Mutations in a minibinder designed against an archaeal PUA domain-containing protein

The starting design was a 79-residue helical minibinder that sat on an archaeal PUA domain-containing protein, mainly through its third and fourth helices. All structures and outcomes described here were predicted by computation, and none was measured.

Target sequence: MDEELRRIRAIAEYQFGNGAGLALFPDDARIVHSRNTGRIRHIYLGSTLLATFRPNDGVFTLTIAAAKRLIADISDLAYTVTVREEVAEFISKGKNVFAKHVLSAGEKIRPGDEVIILTKAEVIGVGKALLLSEEMKAFKIGVAVKTRRGAETDA

Starting binder sequence: MVTEEEARRELREMFIEYYEKYGLPYSDELVDRLVDKLFEAPDGDLDLLLRVIRINLEQVPDSPEEAAEFEVEFFGELE

Computed backbone of the complex, before any changes:
């Protein structure tokens, strides 16, 4: 398992940047494989799901627990979208992030990226960015992040 | 170099395709009103407008139920 742990950490470093491998997947992380394909599928810490590997995309999707680990351990994590406090409850319940709700977004974000949705540095959701960072801030029409999990819906 | 006329035609096609894909009711008048509302924004970047609308319609809903909810939510946010 040390080889597979190194592999998932390398993918996380590629996806989220330096430090993400250790932050997301500690030494006692448990790797679960798909019974059908034998490929890495889920990563747990104890009974808590941290991430799911998407083989078509070659990247991880995160749970709220995993997002909190990244935010706690990495200063200036690039893959965050900060929204107005007024929409926090809405997003926490799994609703999408509209461009007009975005206060700031990491400059490296590209369409398709897994991003962490924040208000006042608290994790309120995770999802897929649909727009570039500059587009989220400049254009006030449309969904900027398709929310996959809200903090209240993932619990 | 997209003209407003070309952008309006593309947006109409996107909305009609979206409604037909999910079996949602629509009329030519409804689609025209939606396109008009999108052009009420002050920004003249037509290429960005087309791309954002296409991405939203193609990627946000995953079912007819989500499409109906998205339509209400999306156009409610334009007002």
């Amino acid at each position: 398992m040390d080889e597979e742990l190194r592999r998932i950490r390398a993918i996380a470093e590629y996806q989220f940047g330096n430090g993400a491998g250790l932050a997301l997947f500690p030494d006692d992380a448990r790797i679960v494989h798909s019974r059908n394909t034998g490929r890495i599928r889920h990563i747990y810490l104890g009974s808590t799901l941290l991430a799911t590997f998407r083989p078509n995309d070659g990247v991880f999707t995160l749970t709220i627990a995993a997002a909190k680990r990244l935010i706690a351990d990495i200063s200036d994590l690039a893959y965050t979208v900060t929204v107005r406090e007024e929409v926090a409850e809405f997003i926490s319940k799994g609703k999408n992030v509209f461009a007009k709700h975005v206060l700031s977004a990491g400059e490296k974000i590209r369409p398709g990226d897994e991003v962490i949705i924040l208000t006042k540095a608290e994790v309120i959701g995770v999802g897929k960015a649909l727009l570039l960072s500059e587009e989220m801030k400049a254009f006030k029409i449309g969904v900027a992040v398709k929310t996959r999990r809200g903090a209240e819906t993932d619990a | 170099m997209v003209t407003e006329e070309e952008a309006r035609r593309e947006l109409r096609e996107m909305f009609i395709e979206y409604y037909e894909k999910y079996g949602l009711p629509y009329s030519d008048e409804l689609v025209d009103r939606l396109v008009d509302k999108l052009f009420e924004a002050p920004d003249g970047d037509l290429d960005l407008l087309l791309r954002v609308i296409r991405i939203n319609l193609e990627q946000v809903p995953d079912s007819p139920e989500e499409a109906a909810e998205f339509e209400v939510e999306f156009f409610g946010e334009l007002e």

Binder helix 3 lay along a largely hydrophobic target loop running from Phe139 to Val143, while helix 4 reached both that loop and target Phe98. Binder Arg51, Asp62 and Glu77 formed salt bridges with target Glu135, Lys146 and Lys100, respectively. Each round mutated the current lead, the best design up to that point.

Round 1. With p.Asp62Trp, the binder was predicted to fall far behind the current lead. Loop residue Asp62 had paired with target Lys146, and the variant had no reliable pose. Tryptophan cannot form that salt bridge, so lost charge, added bulk or both may have been responsible.

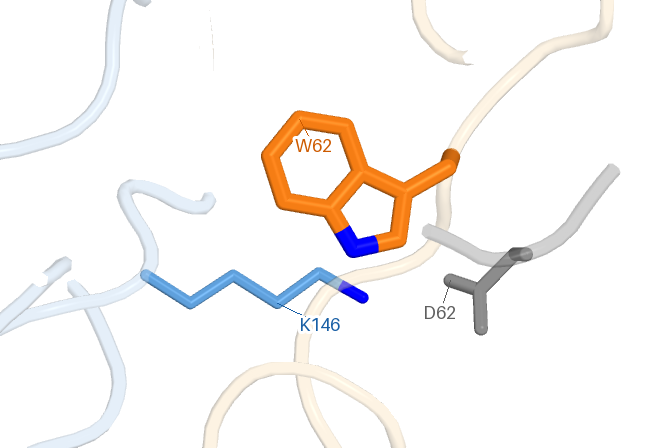
p.Asp62Trp near target Lys146, overlaid on the earlier pose, with the old side chain gray, the new one orange and target residues blue. In every panel, a dashed line is a polar contact in that particular model; the discussion ignores those that don't recur across predictions.

Round 2. The p.Leu49Ser/p.Ile53Val/p.Val60Pro variant was predicted to be much less able to bind, and could not be placed with confidence. In helix 3, Leu49 had rested on target Phe139 and Ile53 had grazed Ile141. Loop residue Val60 had contacted target Val143 and hydrogen-bonded through its backbone to Lys146. Serine removes hydrophobic surface and proline constrains the backbone, either of which could have mattered.

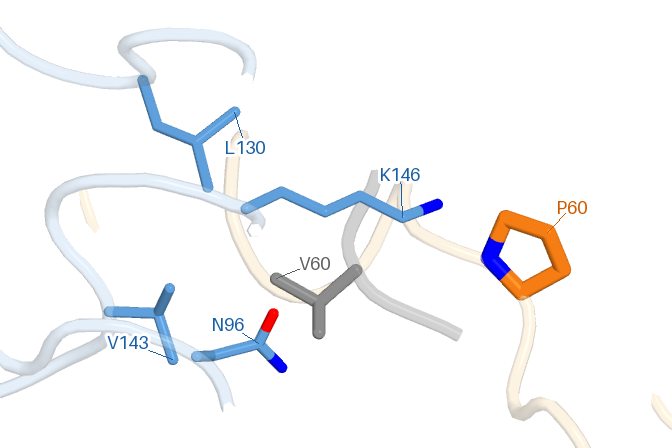
p.Val60Pro near target Val143 and Lys146, overlaid on the earlier pose.

Round 3. For p.Asp43Val/p.Asn56His/p.Val60His, computed affinity was sharply lowered, and no dependable pose emerged. Loop residue Asp43 had only brushed target Phe139, but Asn56 in helix 3 had fitted against Gly142 and hydrogen-bonded to the Val143 backbone. Histidine rings at positions 56 and 60 may have crowded this close approach.

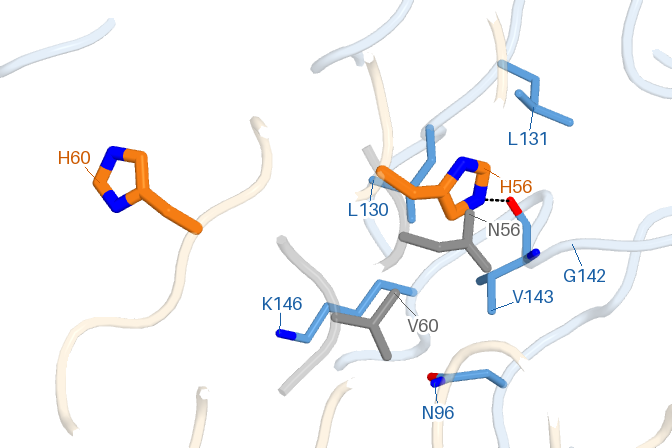
p.Asn56His and p.Val60His near target Gly142, Val143 and Lys146.

Round 4. p.Pro42Ser gave a likely better binder and became the current lead. Pro42, at the end of helix 2, had made no lasting target contact. Ser42 only grazed target Ile141, but neighbouring Ala41 now settled against it. Removing the rigid proline may have let the helix end adjust.

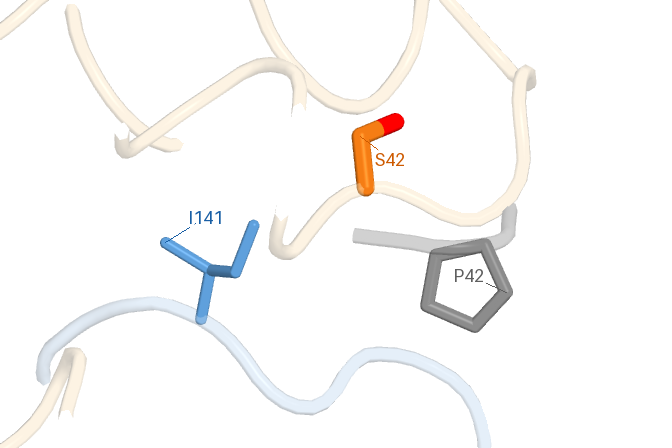
p.Pro42Ser near target Ile141, with the earlier binder overlaid on the new pose.

Round 5. The modelled affinity of p.Phe39Ile/p.Asp45Arg/p.Asp62Glu exceeded that of the current lead, and all three mutations were kept. Unlike the aspartate, loop residue Arg45 reached the target, lying against Phe139 and hydrogen-bonding to the Ala138 backbone. Its long side chain suits both roles, although its contribution was not isolated. Glu62 preserved the bridge to target Lys146, position 39 stayed off the interface, and Leu49 gained contact with target Ile141.

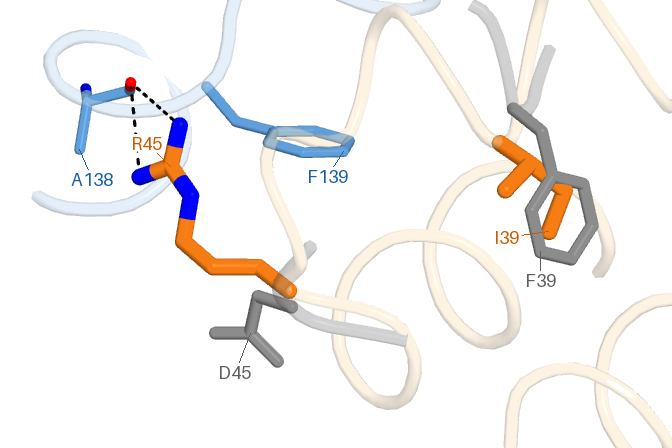
p.Asp45Arg and p.Phe39Ile, with target Ala138 and Phe139.

Round 6. With p.Arg45Gln/p.Val52Ile/p.Glu77Arg, the current lead was expected to remain the better binder. Gln45 stayed on target Phe139 but lost the hydrogen bond to Ala138, while Ile52 in helix 3 added contact with Leu131. In helix 4, Arg77 gave up the salt bridge to target Lys100 and the hydrogen bond to His101. A positive charge beside that lysine was one plausible cost.

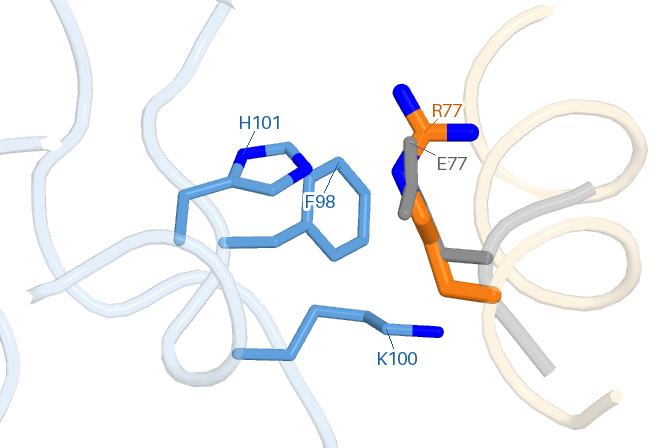
p.Glu77Arg near target Phe98, Lys100 and His101.

Round 7. The p.Glu71Met/p.Glu77Ser variant was predicted to be better able to bind and was carried forward. Position 71 in helix 4 made no persistent contact before or after. Ser77 retained contact with target Phe98 and the backbone hydrogen bond to Lys100, but lost the salt bridge and the His101 bond. The bridge was apparently dispensable, though the contacts did not explain the gain.

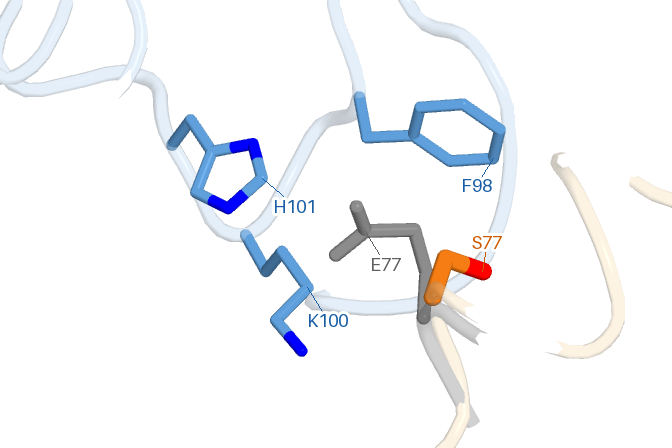
p.Glu77Ser near target Phe98, Lys100 and His101.

Round 8. For p.Glu40Lys/p.Glu79Asp, predicted affinity was lowered. Position 40 in helix 2 remained off the interface, and the C-terminal Asp79 newly brushed target Lys100. Binder Val60 lost its contact with target Val143, but the mutated residues' own contacts offered no clear explanation.

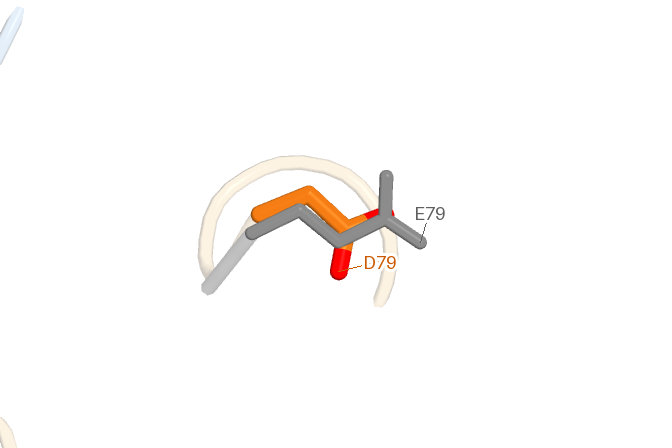
p.Glu79Asp, with no target residue near enough to be drawn.

Round 9. p.Thr3Ser gave a binder likely on par with the current lead and was not retained. Neither residue at this N-terminal loop position engaged the target, consistent with the neutral result.

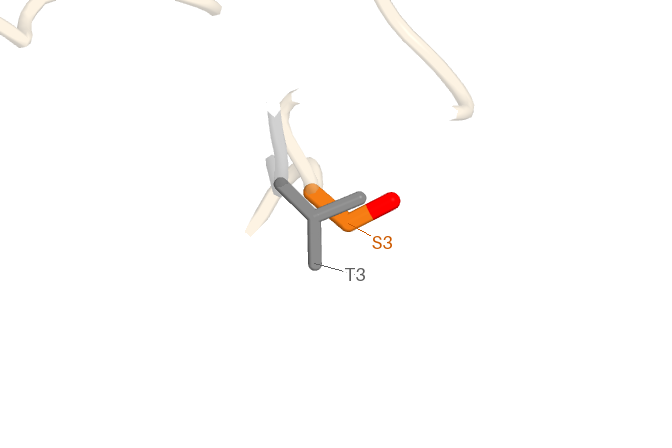
p.Thr3Ser, with no target residue within drawing range.

Round 10. The computed affinity of p.Phe74Met/p.Ser77Glu was far below that of the current lead. In helix 4, Phe74 had lain against target Ile141, whereas Met74 met Gly142 instead. Glu77 regained the bridge to target Lys100 but lost the backbone bond and the Phe98 contact, and Val60 left target Val143. Flexible methionine may have been a poor substitute for the broad ring.

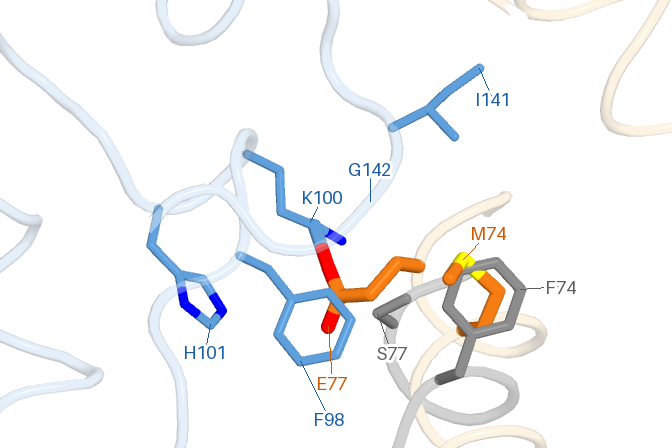
p.Ser77Glu and p.Phe74Met near target Phe98, Lys100, Ile141 and Gly142.

Round 11. With p.Glu20Arg/p.Arg33Glu/p.Ser77Met, the current lead was predicted to be outperformed, and this variant replaced it. Positions 20 and 33, in helices 1 and 2, made no sustained target contact. Met77 kept serine's interactions and also lay along target Lys100 and His101. Binder Phe74 gained contact with target Gly142, and Leu78 with Ile141. A long, uncharged side chain plausibly suited this shelf, although the two charge reversals may have contributed.

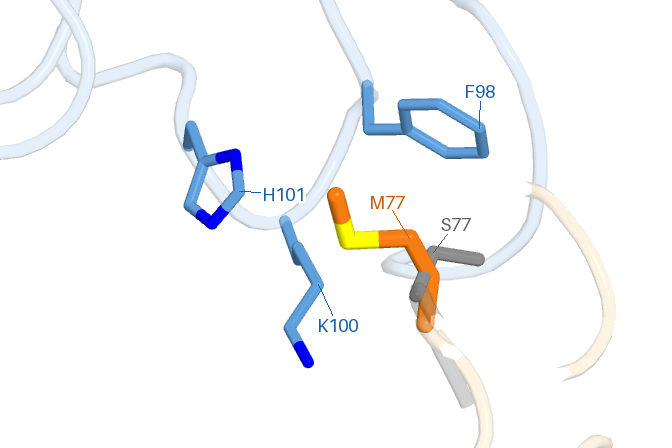
p.Ser77Met near target Phe98, Lys100 and His101.

Round 12. The p.Leu49Phe/p.Phe74Asn/p.Met77Phe variant was predicted to be far less able to bind, and its placement was uncertain. Leu49 had covered target Phe139 and Ile141, Phe74 had covered Ile141 and Gly142, and Met77 had spanned Phe98 to His101. The new rings may have fitted poorly, and asparagine offered little to a hydrophobic surface.

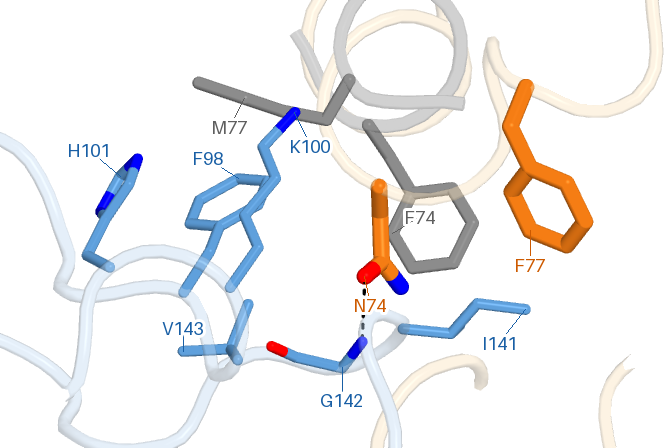
p.Phe74Asn and p.Met77Phe near target Phe98, Lys100, Ile141 and Gly142.

Round 13. For p.Ala41Glu/p.Arg51Asp/p.Phe74Tyr, modelled affinity was greatly lowered. Asp51 in helix 3 lost the bridge to target Glu135, whose charge it now shared, and Glu41 placed a carboxylate against hydrophobic Ile141. Tyr74 traded target Ile141 for Phe98 while keeping Gly142, and Leu78 also left Ile141. Both charge mismatch and poorer packing may have counted.

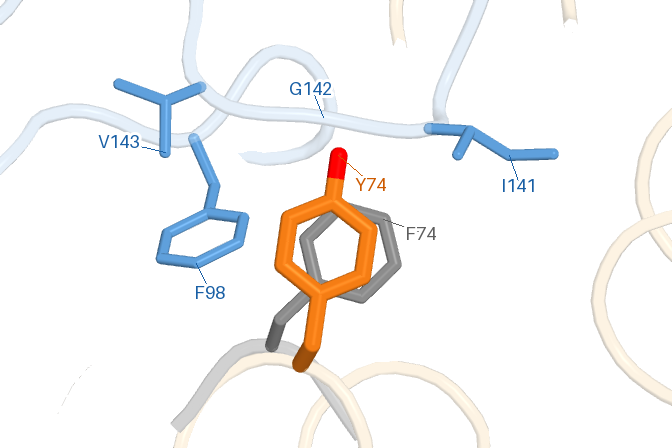
p.Phe74Tyr near target Phe98, Ile141 and Gly142.

Round 14. p.Leu49Tyr/p.Val60Trp/p.Leu78Ser gave what was likely a much poorer binder, with no well-defined pose. Large rings replaced the aliphatic residues on target Phe139 and Val143, while a small polar residue replaced Leu78 of helix 4 on Ile141. Crowding and lost hydrophobic contact could not be told apart.

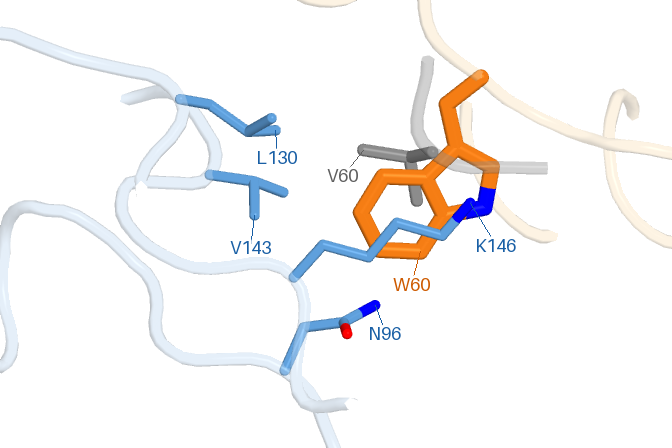
p.Val60Trp near target Val143 and Lys146.

Round 15. The predicted affinity of p.Ala41Leu/p.Leu49Phe/p.Asn56His was much lower than that of the current lead, and no trustworthy pose was found. Each mutation enlarged a residue already touching the target loop: Ala41 at Ile141, Leu49 at Phe139 and Ile141, and Asn56 at Gly142 and Val143. This suggested little spare room, without singling out one position.

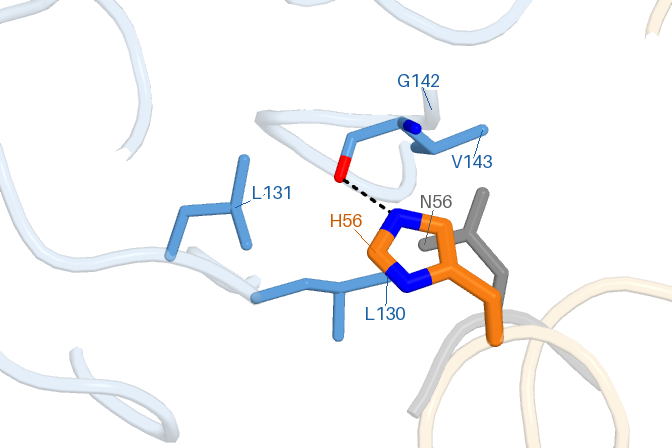
p.Asn56His near target Gly142 and Val143.

Round 16. With p.Leu48Val/p.Gln59Met/p.Glu73Ala, the current lead was expected to stay far ahead. In helix 3, the shorter Val48 kept target Phe139 but lost Glu135. Met59 remained on target Leu130 but lost glutamine's hydrogen bond to Lys128 and its backbone bond to Lys146. Ala73 in helix 4 still touched target Phe98, while Leu78 left Ile141. The missing hydrogen bonds probably contributed.

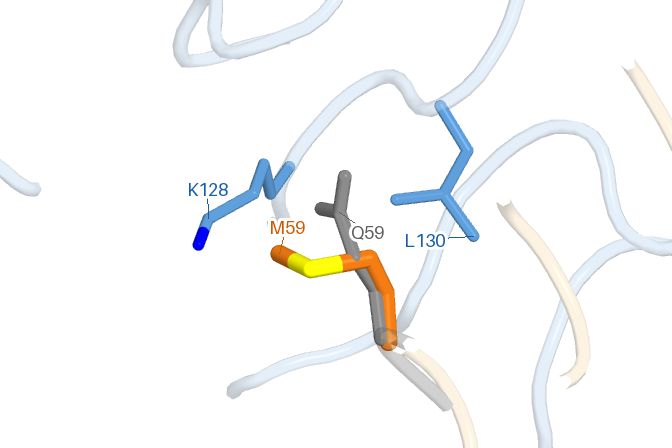
p.Gln59Met near target Lys128 and Leu130.

Round 17. The p.Ser42Gln/p.Phe74Met/p.Met77Glu variant was predicted to be much less able to bind. Gln42 only skimmed target Ile141, and Met74 left Ile141 and Gly142, merely grazing Phe98. Glu77 bridged to target Lys100 but lost His101. The Arg45–Phe139, Leu49–Ile141 and Gln59–Lys128 contacts (binder residue first) also disappeared. As in round 10, the salt bridge seemingly could not offset the lost packing.

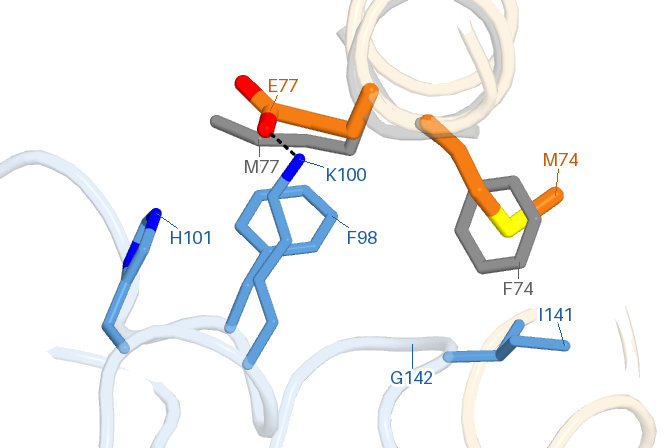
p.Met77Glu and p.Phe74Met near target Phe98, Lys100, Ile141 and Gly142.

The best design overall came from round 11. It had a confidently modelled interface and was predicted to bind far better than the starting design, from which it differed by p.Glu20Arg/p.Arg33Glu/p.Phe39Ile/p.Pro42Ser/p.Asp45Arg/p.Asp62Glu/p.Glu71Met/p.Glu77Met.

Final binder sequence: MVTEEEARRELREMFIEYYRKYGLPYSDELVDELVDKLIEASDGRLDLLLRVIRINLEQVPESPEEAAEFMVEFFGMLE

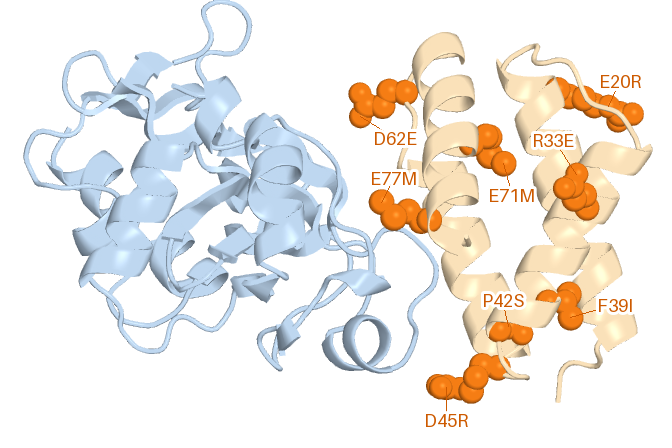
The final complex, with the target pale blue, the binder pale orange and side chains that differ from the start as orange spheres.

The predictions favored close-fitting hydrophobic cover of the target's Phe139–Val143 loop, supplied by binder Ala41, Leu48, Leu49, Val52, Val60, Phe70, Phe74 and Leu78. Ser42 was preferred over proline, and Arg45 added a long side chain on target Phe139. Polar anchors accompanied this core: Asn56 to the target Val143 backbone, Gln59 to Lys128, Arg51 to Glu135 and an acidic residue at 62 to Lys146. Along target Phe98, Lys100 and His101, the best design carried uncharged methionine at binder position 77 and needed no salt bridge there.

The predictions disfavored variants with rings at binder positions 49, 56, 60 or 62, any tested replacement of Phe74, or loss of the polar anchors. Of these, only p.Asp62Trp was tested alone, so the other preferences remain inferences from combined mutations.